# Redesigning an antibody against ribosomal protein bS20

The target is bacterial small ribosomal subunit protein bS20.

Target sequence: MATHKSALKRHRQNLKRRERNRQVKGGIRKGAKRVRMAVEAGDIELAQEWLAITIKRLDKAAEKGVIHKNNAARRKSRLTRLVNQAAAAQAQ

Starting antibody Fv, with heavy (HC) and light (LC) chains each numbered sequentially: VH: QVQLVESGGGVVRPGRSLRLSCAASGFSLAFRIMNWVRQAPGKGLEWVAYINYDGSEKYYRDSVKGRFTISRDDSKNTLYLQMNSLRTEDTAVYYCARAFIYRIGRFELAETLNVWGLGTTVTVSS VL: DIVMTQSPLSLSVTPGEPASISCRSSQSLLSSSGTNLLDWYLQKPGHSPQLLIYLAANRFSGVPDRFSGSGSGTEYTLKISRVEAEDVGVYYCMQTFEWPYTFGQGTKLEIK

Folding the sequences together gives this model.
């Protein structure tokens, strides 16, 4: 019964972890989309705000092991470059 | 250019309801955090309510909780404050305010109120 | 709720002279990241509030450099190095450390 209880507990924790990971990844995807939509609309202030939110989500996901830290760093770098390039283009 | 204009204020008796509107122009409300702040005559500023970028989180000061409801309709570019069971102490000019979100730490965000509306006056008297 | 206490509540300043406004909080506004969650607003006569200083010390876009903010924890100061006629109005500090957000009671600045 101890081994059986341990297996059941481990299974329930895995199901909760999968749902949490799905929600976290969904939040990152939505944030990145909002950054890109704001850039396309020429709304640089909104793009900067959503970049800040999305960077926080990426860092938290890496902290929790939902995504690898190198993946988070790459996504942050790419999104940051996108917003910075759009801001520079608007200033000209 | 960027502007918030409140409307829907007026003079009402205690116990009545009003719905305030805050129309945005020069920018989209979509995916932005919004607040209501009020100012009683001759008094200071008092925060009232908060709504996050998709309406999934709302916060209220204790004195209005259960009576006021903040909402948004991004298709109309408009923020709302439904005020029920109005009391004389709700008499104020009501401002909507747009937040700006910035990162202050690896896991930490902060906001400030960088765009304010013109205000609309609500008077509750018997 | 965090109580914000401003001092003085009113001051009259000769044009060109400095002004200093203090704001004290009933608990620390220092975030876990080491940032002070305190903003300053000006409400000019007949107008809506406008942001001056965010995160205790950062000037908002378009704010003249004669305005500066300082402080940490529970004690914050707004300084105007040389007061001009356009600076008249009521100054508010606001904390965003926790719900509900709270303002100080305001400091009215007048020109002598």
């Amino acid at each position: 019964m101890a081994t059986h209880k341990s297996a059941l507990k481990r299974h329930r924790q895995n199901l909760k972890r999968r749902e949490r990971n799905r929600q976290v990844k969904g939040g990152i995807r939505k944030g990145a989309k909002r950054v890109r939509m704001a850039v396309e609309a020429g709304d640089i202030e909104l793009a900067q705000e959503w970049l800040a939110i999305t960077i926080k989500r990426l860092d938290k996901a890496a902290e929790k092991g939902v995504i690898h830290k190198n993946n988070a760093a790459r996504r942050k770098s790419r999104l940051t470059r996108l917003v910075n390039q759009a801001a520079a283009a608007q200033a000209q | 250019q960027v502007q918030l204009v409140e409307s829907g204020g007026g003079v009402v008796r205690p116990g009545r309801s009003l719905r305030l509107s805050c129309a945005a122009s020069g920018f989209s409300l979509a995916f932005r955090i919004m607040n209501w702040v009020r100012q009683a005559p001759g008094k200071g500023l008092e925060w009232v309510a908060y709504i996050n970028y998709d309406g999934s989180e709302k916060y209220y000061r204790d004195s209005v909780k259960g009576r006021f409801t903040i909402s948004r309709d991004d298709s109309k570019n408009t923020l709302y404050l439904q005020m029920n069971s109005l009391r004389t102490e709700d008499t104020a000019v009501y401002y909507c305010a747009r937040a700006f979100i910035y990162r202050i730490g690896r896991f930490e965000l902060a906001e400030t109120l960088n765009v304010w509306g013109l205000g609309t006056t609500v008077t509750v008297s018997s | 709720d965090i109580v914000m206490t401003q001092s003085p509540l009113s001051l009259s300043v000769t044009p060109g002279e400095p002004a200093s406004i203090s704001c004290r909080s009933s608990q620390s506004l220092l975030s876990s990241s080491g940032t002070n969650l305190l903003d300053w607003y000006l409400q000019k006569p007949g107008h809506s509030p406008q942001l001056l200083i965010y995160l205790a010390a950062n000037r908002f876009s378009g704010v003249p450099d004669r305005f500066s903010g300082s402080g940490s924890g529970t004690e914050y100061t707004l300084k105007i190095s040389r007061v001009e006629a356009e600076d008249v109005g009521v100054y508010y500090c606001m904390q965003t450390f926790e719900w509900p957000y709270t303002f100080g009671q305001g400091t009215k600045l007048e020109i002598k």

All structures and binding effects here are computed predictions, untested by experiment.

## Variant 1

Problem: What happens on swapping HC phenylalanine 31 to glutamate, arginine 98 to lysine and phenylalanine 107 to arginine?

Solution: The variant scores far below the starting design, our first reference. Originally, HC Phe31 rests against target Arg34 and Trp50, HC Arg98 pairs with target Glu45, and HC Phe107 covers target Asp59, Lys60 and Glu63. Trading two rings for charges may spoil that packing, but no reliable complex emerges to show it.

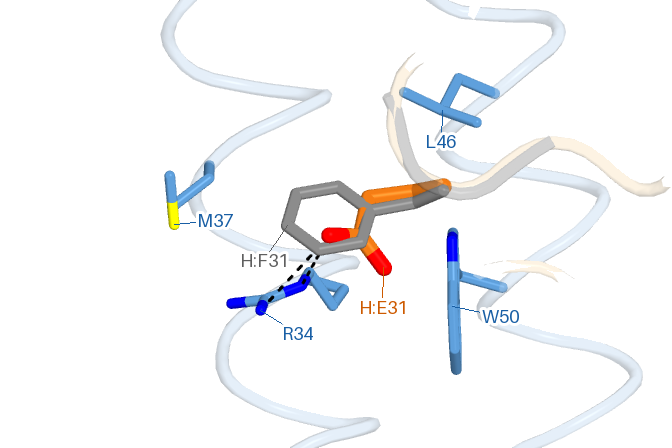
HC phenylalanine 31 (old, gray) to glutamate (new, orange), with target Arg34, Met37, Leu46 and Trp50 (blue). The close-ups each come from a single predicted structure, whose polar contacts are dashed; the description keeps to bonds found in a majority of the models.

## Variant 2

Problem: How do HC alanine 30 to aspartate and arginine 103 to aspartate fare?

Solution: They are expected to hurt badly, and the antibody's placement becomes uncertain. In the reference, HC Ala30 grazes target Leu46, while HC Arg103 forms a salt bridge with target Asp59. Aspartate could turn that attraction into repulsion.

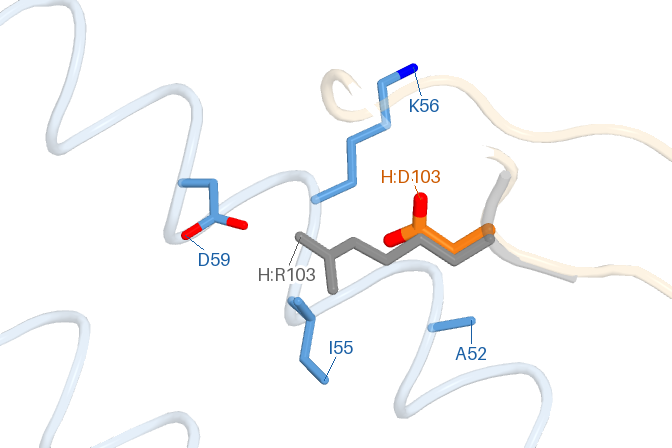
HC arginine 103 to aspartate, overlaid on the reference pose beside target Ala52, Ile55, Lys56 and Asp59.

## Variant 3

Problem: What about HC phenylalanine 100 to arginine with arginine 103 to tyrosine?

Solution: This pair scores above the reference and replaces it. HC Tyr103 trades the salt bridge to target Asp59 for a hydrogen bond, and its packing extends from target Ile55 to Ala52 and Lys56, although HC Arg106 stops packing against Asp59. HC Arg100 keeps the contacts with target Glu45 and Glu49, whose charge probably suits it. Either swap could supply the gain.

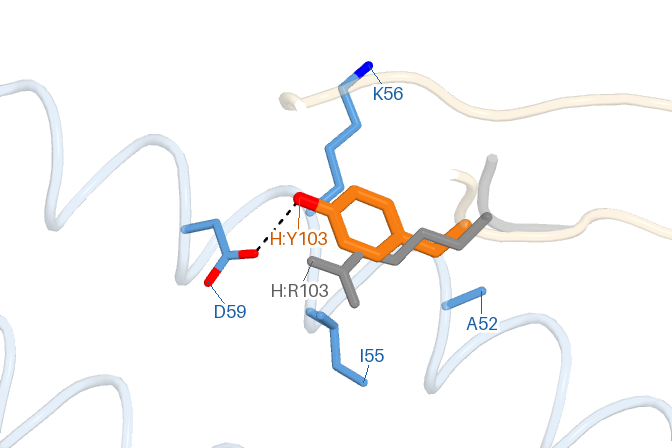
HC arginine 103 to tyrosine, with target Ala52, Ile55, Lys56 and Asp59.

## Variant 4

Problem: What follows from HC phenylalanine 31 to tyrosine and arginine 98 to histidine?

Solution: The variant scores about level, so the reference stays. HC Tyr31 preserves the old ring's contacts. HC His98 exchanges the salt bridge to target Glu45 for a hydrogen bond to Glu49. Nearby, HC Ile101 gains a backbone hydrogen bond to target Glu49 and shifts its packing from there to Ile53. These changes may cancel.

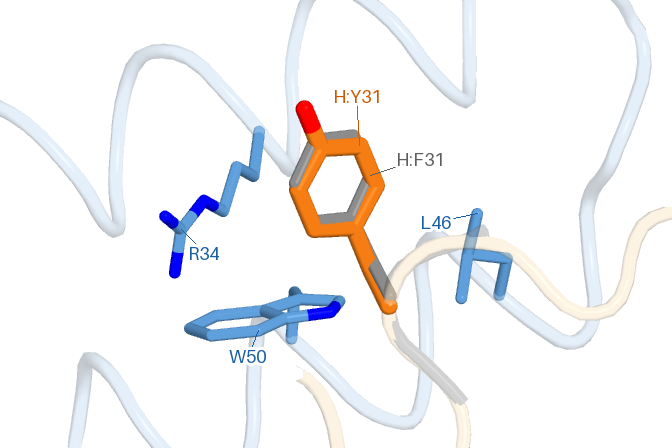
HC phenylalanine 31 to tyrosine, with target Arg34, Leu46 and Trp50.

## Variant 5

Problem: How does the design take HC arginine 32 to glycine, tyrosine 53 to phenylalanine and arginine 100 to proline?

Solution: It scores far below the reference, without a dependable binding geometry. Glycine cannot make HC Arg32's salt bridges to target Asp43 and Glu49, and phenylalanine lacks the hydroxyl that presumably links HC Tyr53 to target Arg57. Proline may also distort its loop.

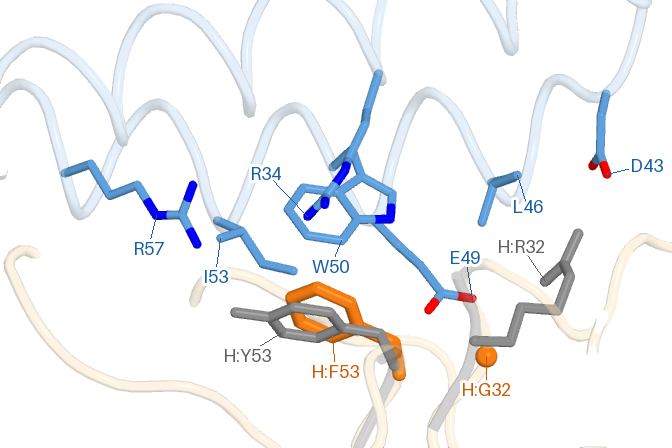
HC tyrosine 53 to phenylalanine and arginine 32 to glycine, overlaid on the reference pose near target Asp43, Glu49, Trp50 and Arg57.

## Variant 6

Problem: What do HC tyrosine 53 to tryptophan and phenylalanine 107 to arginine do?

Solution: Together they are expected to hurt. HC Trp53 still lies against target Trp50 and Ile53 but loses the hydrogen bond to Arg57. HC Arg107 keeps its position's packing and adds a salt bridge to target Glu63. The lost bond may outweigh the new one, or arginine may sit poorly beside target Lys60.

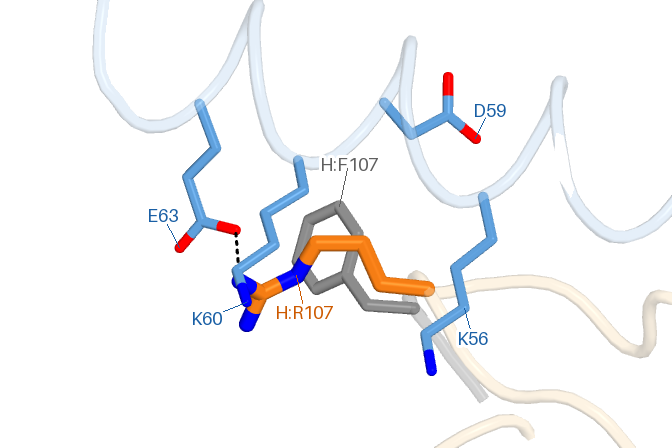
HC phenylalanine 107 to arginine, with target Lys56, Asp59, Lys60 and Glu63.

## Variant 7

Problem: Where do HC arginine 100 to asparagine and tyrosine 103 to methionine leave the design?

Solution: It scores far below the reference and cannot be placed reliably. The swaps remove a positive charge beside target Glu45 and Glu49 and a side chain that hydrogen-bonds to target Asp59. Either loss could matter.

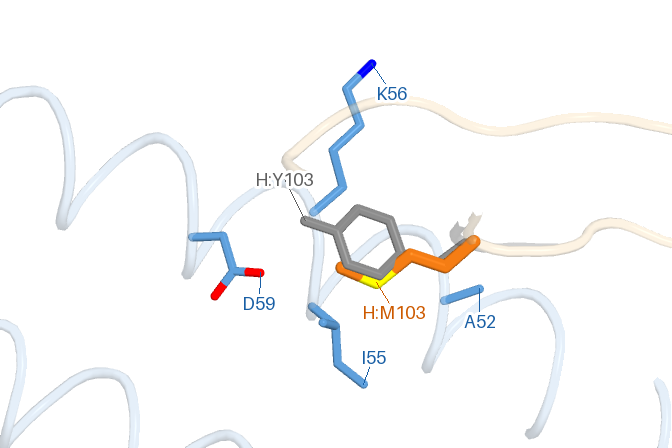
HC tyrosine 103 to methionine, overlaid on the reference pose beside target Ala52, Ile55, Lys56 and Asp59.

## Variant 8

Problem: What comes of HC alanine 99 to serine with phenylalanine 107 to glycine?

Solution: Little change is expected, and neither swap is kept. HC Ser99, like alanine, only brushes target Glu49. HC Gly107 gives up the ring's packing and just skims target Lys56 and Lys60, while HC Arg100 and Ile101 lose packing against target Glu45 and Glu49, respectively. The contacts do not explain this tolerance.

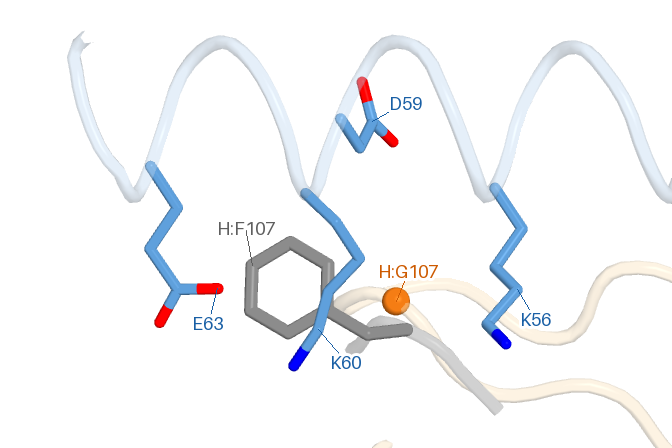
HC phenylalanine 107 to glycine, with target Lys56, Asp59, Lys60 and Glu63.

## Variant 9

Problem: What about LC leucine 30 to glutamate and phenylalanine 97 to leucine?

Solution: The variant roughly ties with the reference, which stays. Neither position holds a lasting contact with the target before or after, consistent with that result.

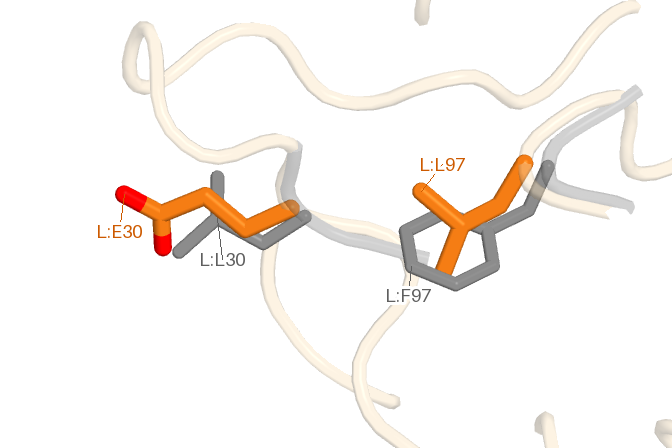
LC leucine 30 to glutamate and phenylalanine 97 to leucine, with no target residue near enough to draw.

## Variant 10

Problem: How do HC isoleucine 33 to threonine and arginine 98 to histidine fare?

Solution: They are expected to help, and both join the reference. HC His98 again replaces the salt bridge to target Glu45 with a hydrogen bond to Glu49. HC Ile101 gains its backbone bond to target Glu49 and contact with Ile53, this time keeping its Glu49 packing. HC position 33 has no stable target contact either way, so any contribution from threonine is probably indirect.

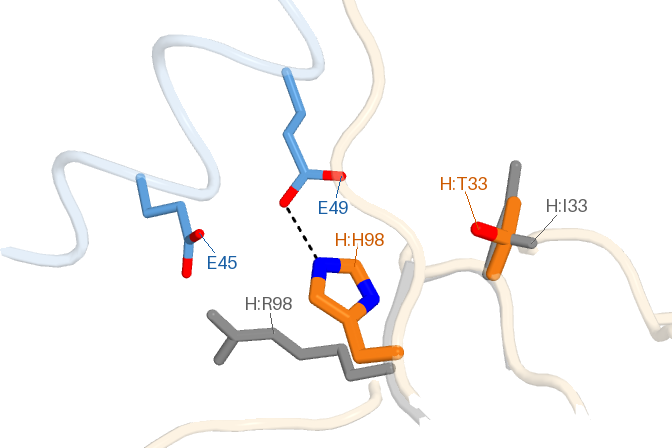
HC arginine 98 to histidine and isoleucine 33 to threonine, with target Glu45 and Glu49.

## Variant 11

Problem: What happens with HC phenylalanine 31 to tyrosine, tyrosine 102 to arginine and phenylalanine 107 to glycine?

Solution: The combination scores below the reference. HC Tyr31 retains its position's contacts, and HC Arg102 merely grazes target Ala52, as tyrosine does. HC Gly107 sheds the ring's packing, and HC Ile101 loses packing against target Glu49. The swaps at 31 and 107 each appear in neutral variants, so suspicion falls on HC Arg102 or the combination.

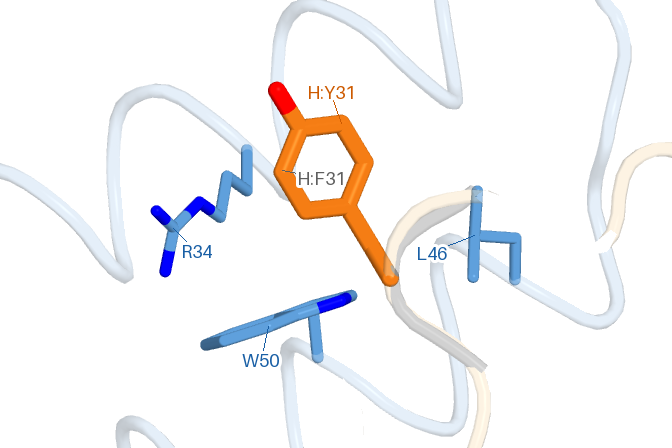
HC phenylalanine 31 to tyrosine, beside target Arg34, Leu46 and Trp50.

## Variant 12

Problem: What is the effect of HC tyrosine 53 to leucine with leucine 109 to tyrosine?

Solution: These swaps are expected to hurt greatly, and no convincing complex results. Leucine cannot reproduce HC Tyr53's hydrogen bond to target Arg57. HC Leu109 nestles against target Ala52, Ile53 and Lys56, where tyrosine may be too bulky.

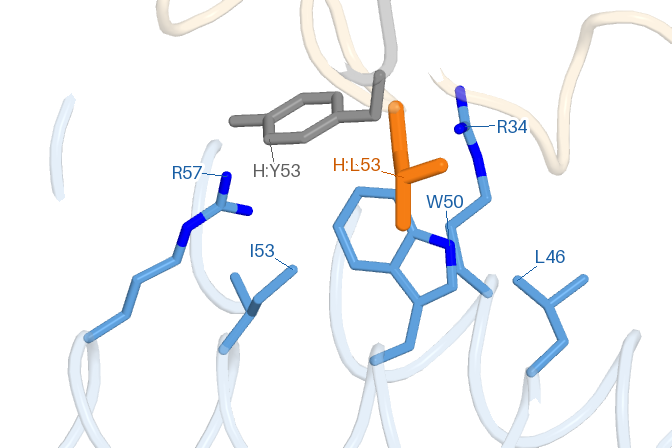
HC tyrosine 53 to leucine, with target Trp50, Ile53 and Arg57.

## Variant 13

Problem: How does the design take HC phenylalanine 31 to tryptophan and tyrosine 103 to phenylalanine?

Solution: It scores far below the reference, with its position on the target unresolved. The larger HC Trp31 may crowd target Arg34 and Trp50, while HC Phe103 has no hydroxyl to offer target Asp59. Aromatic side chains do not appear freely interchangeable here.

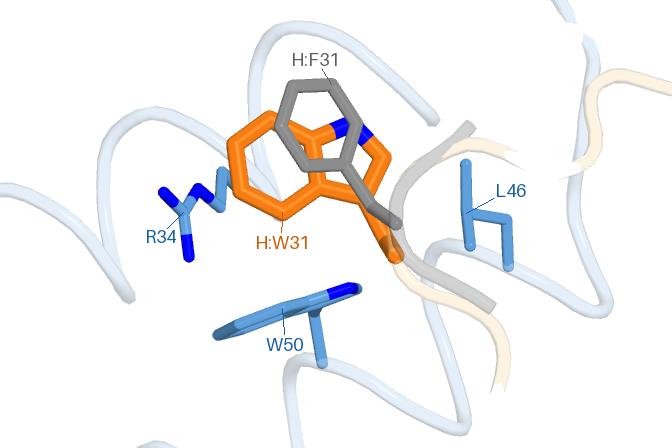
HC phenylalanine 31 to tryptophan, overlaid on the reference pose beside target Arg34, Leu46 and Trp50.

## Variant 14

Problem: What follows from HC phenylalanine 31 to tyrosine, LC leucine 30 to valine and LC tyrosine 101 to tryptophan?

Solution: The trio scores above the reference and is carried forward. HC Tyr31 keeps the packing against target Arg34 and Trp50 and the backbone hydrogen bond to Trp50. Neither LC position engages the target consistently, before or after, so the contacts leave the gain unexplained.

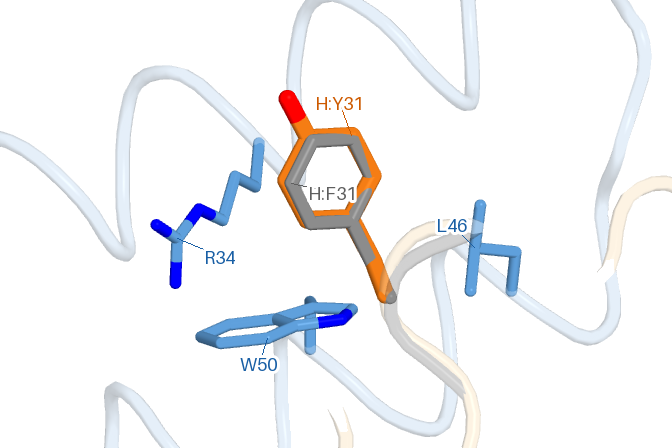
HC phenylalanine 31 to tyrosine, near target Arg34, Leu46 and Trp50.

## Variant 15

Problem: What do HC arginine 32 to histidine and arginine 100 to asparagine do?

Solution: They are expected to hurt severely, leaving no trustworthy pose. In the reference, HC Arg32 forms salt bridges with target Asp43, Glu45 and Glu49, while HC Arg100 lies against both glutamates and hydrogen-bonds to target Gln48. Largely neutral replacements probably complement this acidic patch poorly.

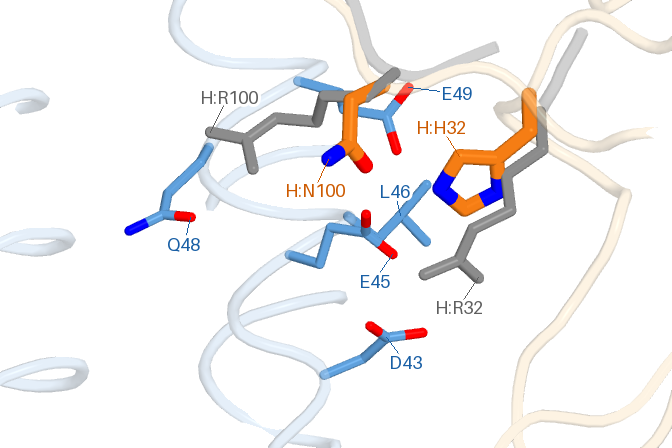
HC arginine 32 to histidine and arginine 100 to asparagine, overlaid on the reference pose near target Asp43, Glu45, Gln48 and Glu49.

## Variant 16

Problem: What about HC tyrosine 103 to arginine with asparagine 114 to aspartate?

Solution: This variant scores far below the reference, and its binding mode is unclear. Restoring HC Arg103 probably sacrifices tyrosine's broader packing. HC Asn114 hydrogen-bonds to target Glu45, which aspartate could instead repel.

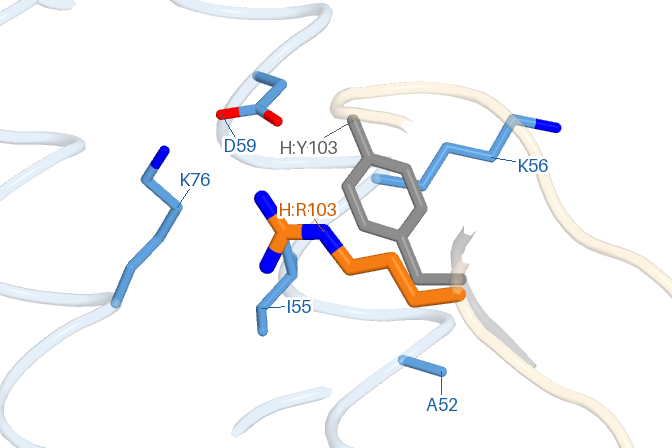
HC tyrosine 103 to arginine, overlaid on the reference pose beside target Ala52, Ile55, Lys56, Asp59 and Lys76.

## Variant 17

Problem: What comes of HC arginine 100 to lysine and isoleucine 101 to arginine?

Solution: The pair is expected to hurt a great deal. HC Lys100 keeps the hydrogen bond to target Gln48 but loses the packing against Glu45 and Glu49. HC Arg101 preserves isoleucine's contacts, yet HC Arg32 and His98 both lose their bonds to target Glu49. Extra positive charge seems no substitute for fit.

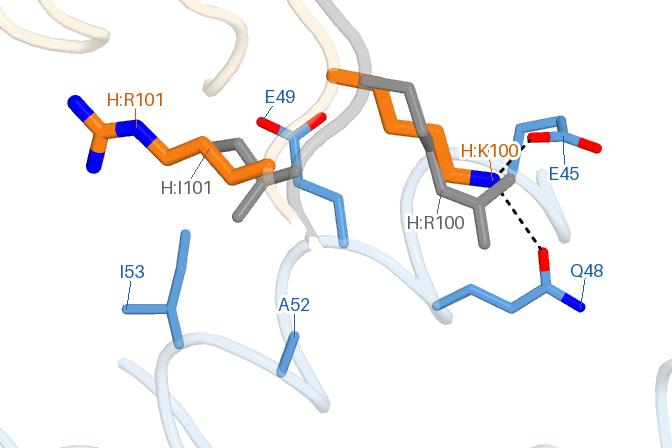
HC isoleucine 101 to arginine and arginine 100 to lysine, with target Glu45, Gln48, Glu49, Ala52 and Ile53.

## What bS20 wants from a binder

Variant 14 is the best design and scores far above the start. It carries HC Tyr31, Thr33, His98, Arg100 and Tyr103, plus LC Val30 and Trp101.

Final sequence: VH: QVQLVESGGGVVRPGRSLRLSCAASGFSLAYRTMNWVRQAPGKGLEWVAYINYDGSEKYYRDSVKGRFTISRDDSKNTLYLQMNSLRTEDTAVYYCAHARIYYIGRFELAETLNVWGLGTTVTVSS VL: DIVMTQSPLSLSVTPGEPASISCRSSQSLVSSSGTNLLDWYLQKPGHSPQLLIYLAANRFSGVPDRFSGSGSGTEYTLKISRVEAEDVGVYYCMQTFEWPWTFGQGTKLEIK

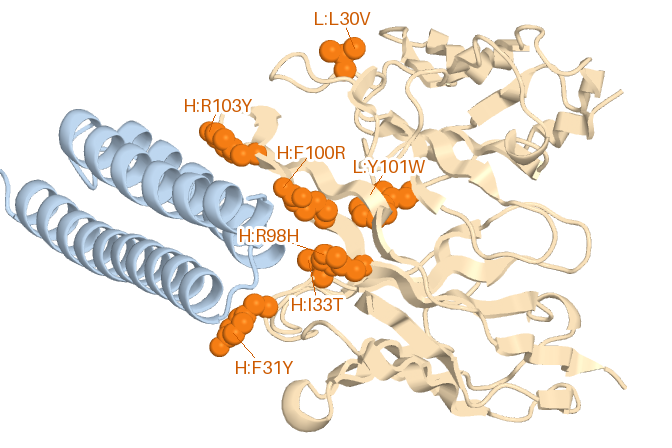
The final complex, with the target pale blue, the antibody pale orange and side chains that differ from the start as orange spheres.

The predictions favor a heavy chain that meets the target's acidic patch (Asp43, Glu45 and Glu49) with well-placed positive charges and hydrogen bonds. HC Arg32 and Arg100 supply the charge, supported by HC His98, Asn114 and the Ile101 backbone.

Along the neighboring helical surface, they favor phenylalanine or tyrosine at HC 31 against target Trp50, and aliphatic HC Ile101 and Leu109 against target Ile53. Tyrosines at HC 53 and 103 combine packing with hydrogen bonds to target Arg57 and Asp59, respectively. HC Phe107 also contacts the target but appears more dispensable.

The modeled results argue against acids facing target Glu45 or Asp59, replacing HC Arg32 or Arg100, losing the hydroxyls at HC 53 or 103, and much bulkier residues at HC 31, 101 or 109. Because every variant combines swaps, each of these preferences remains an inference.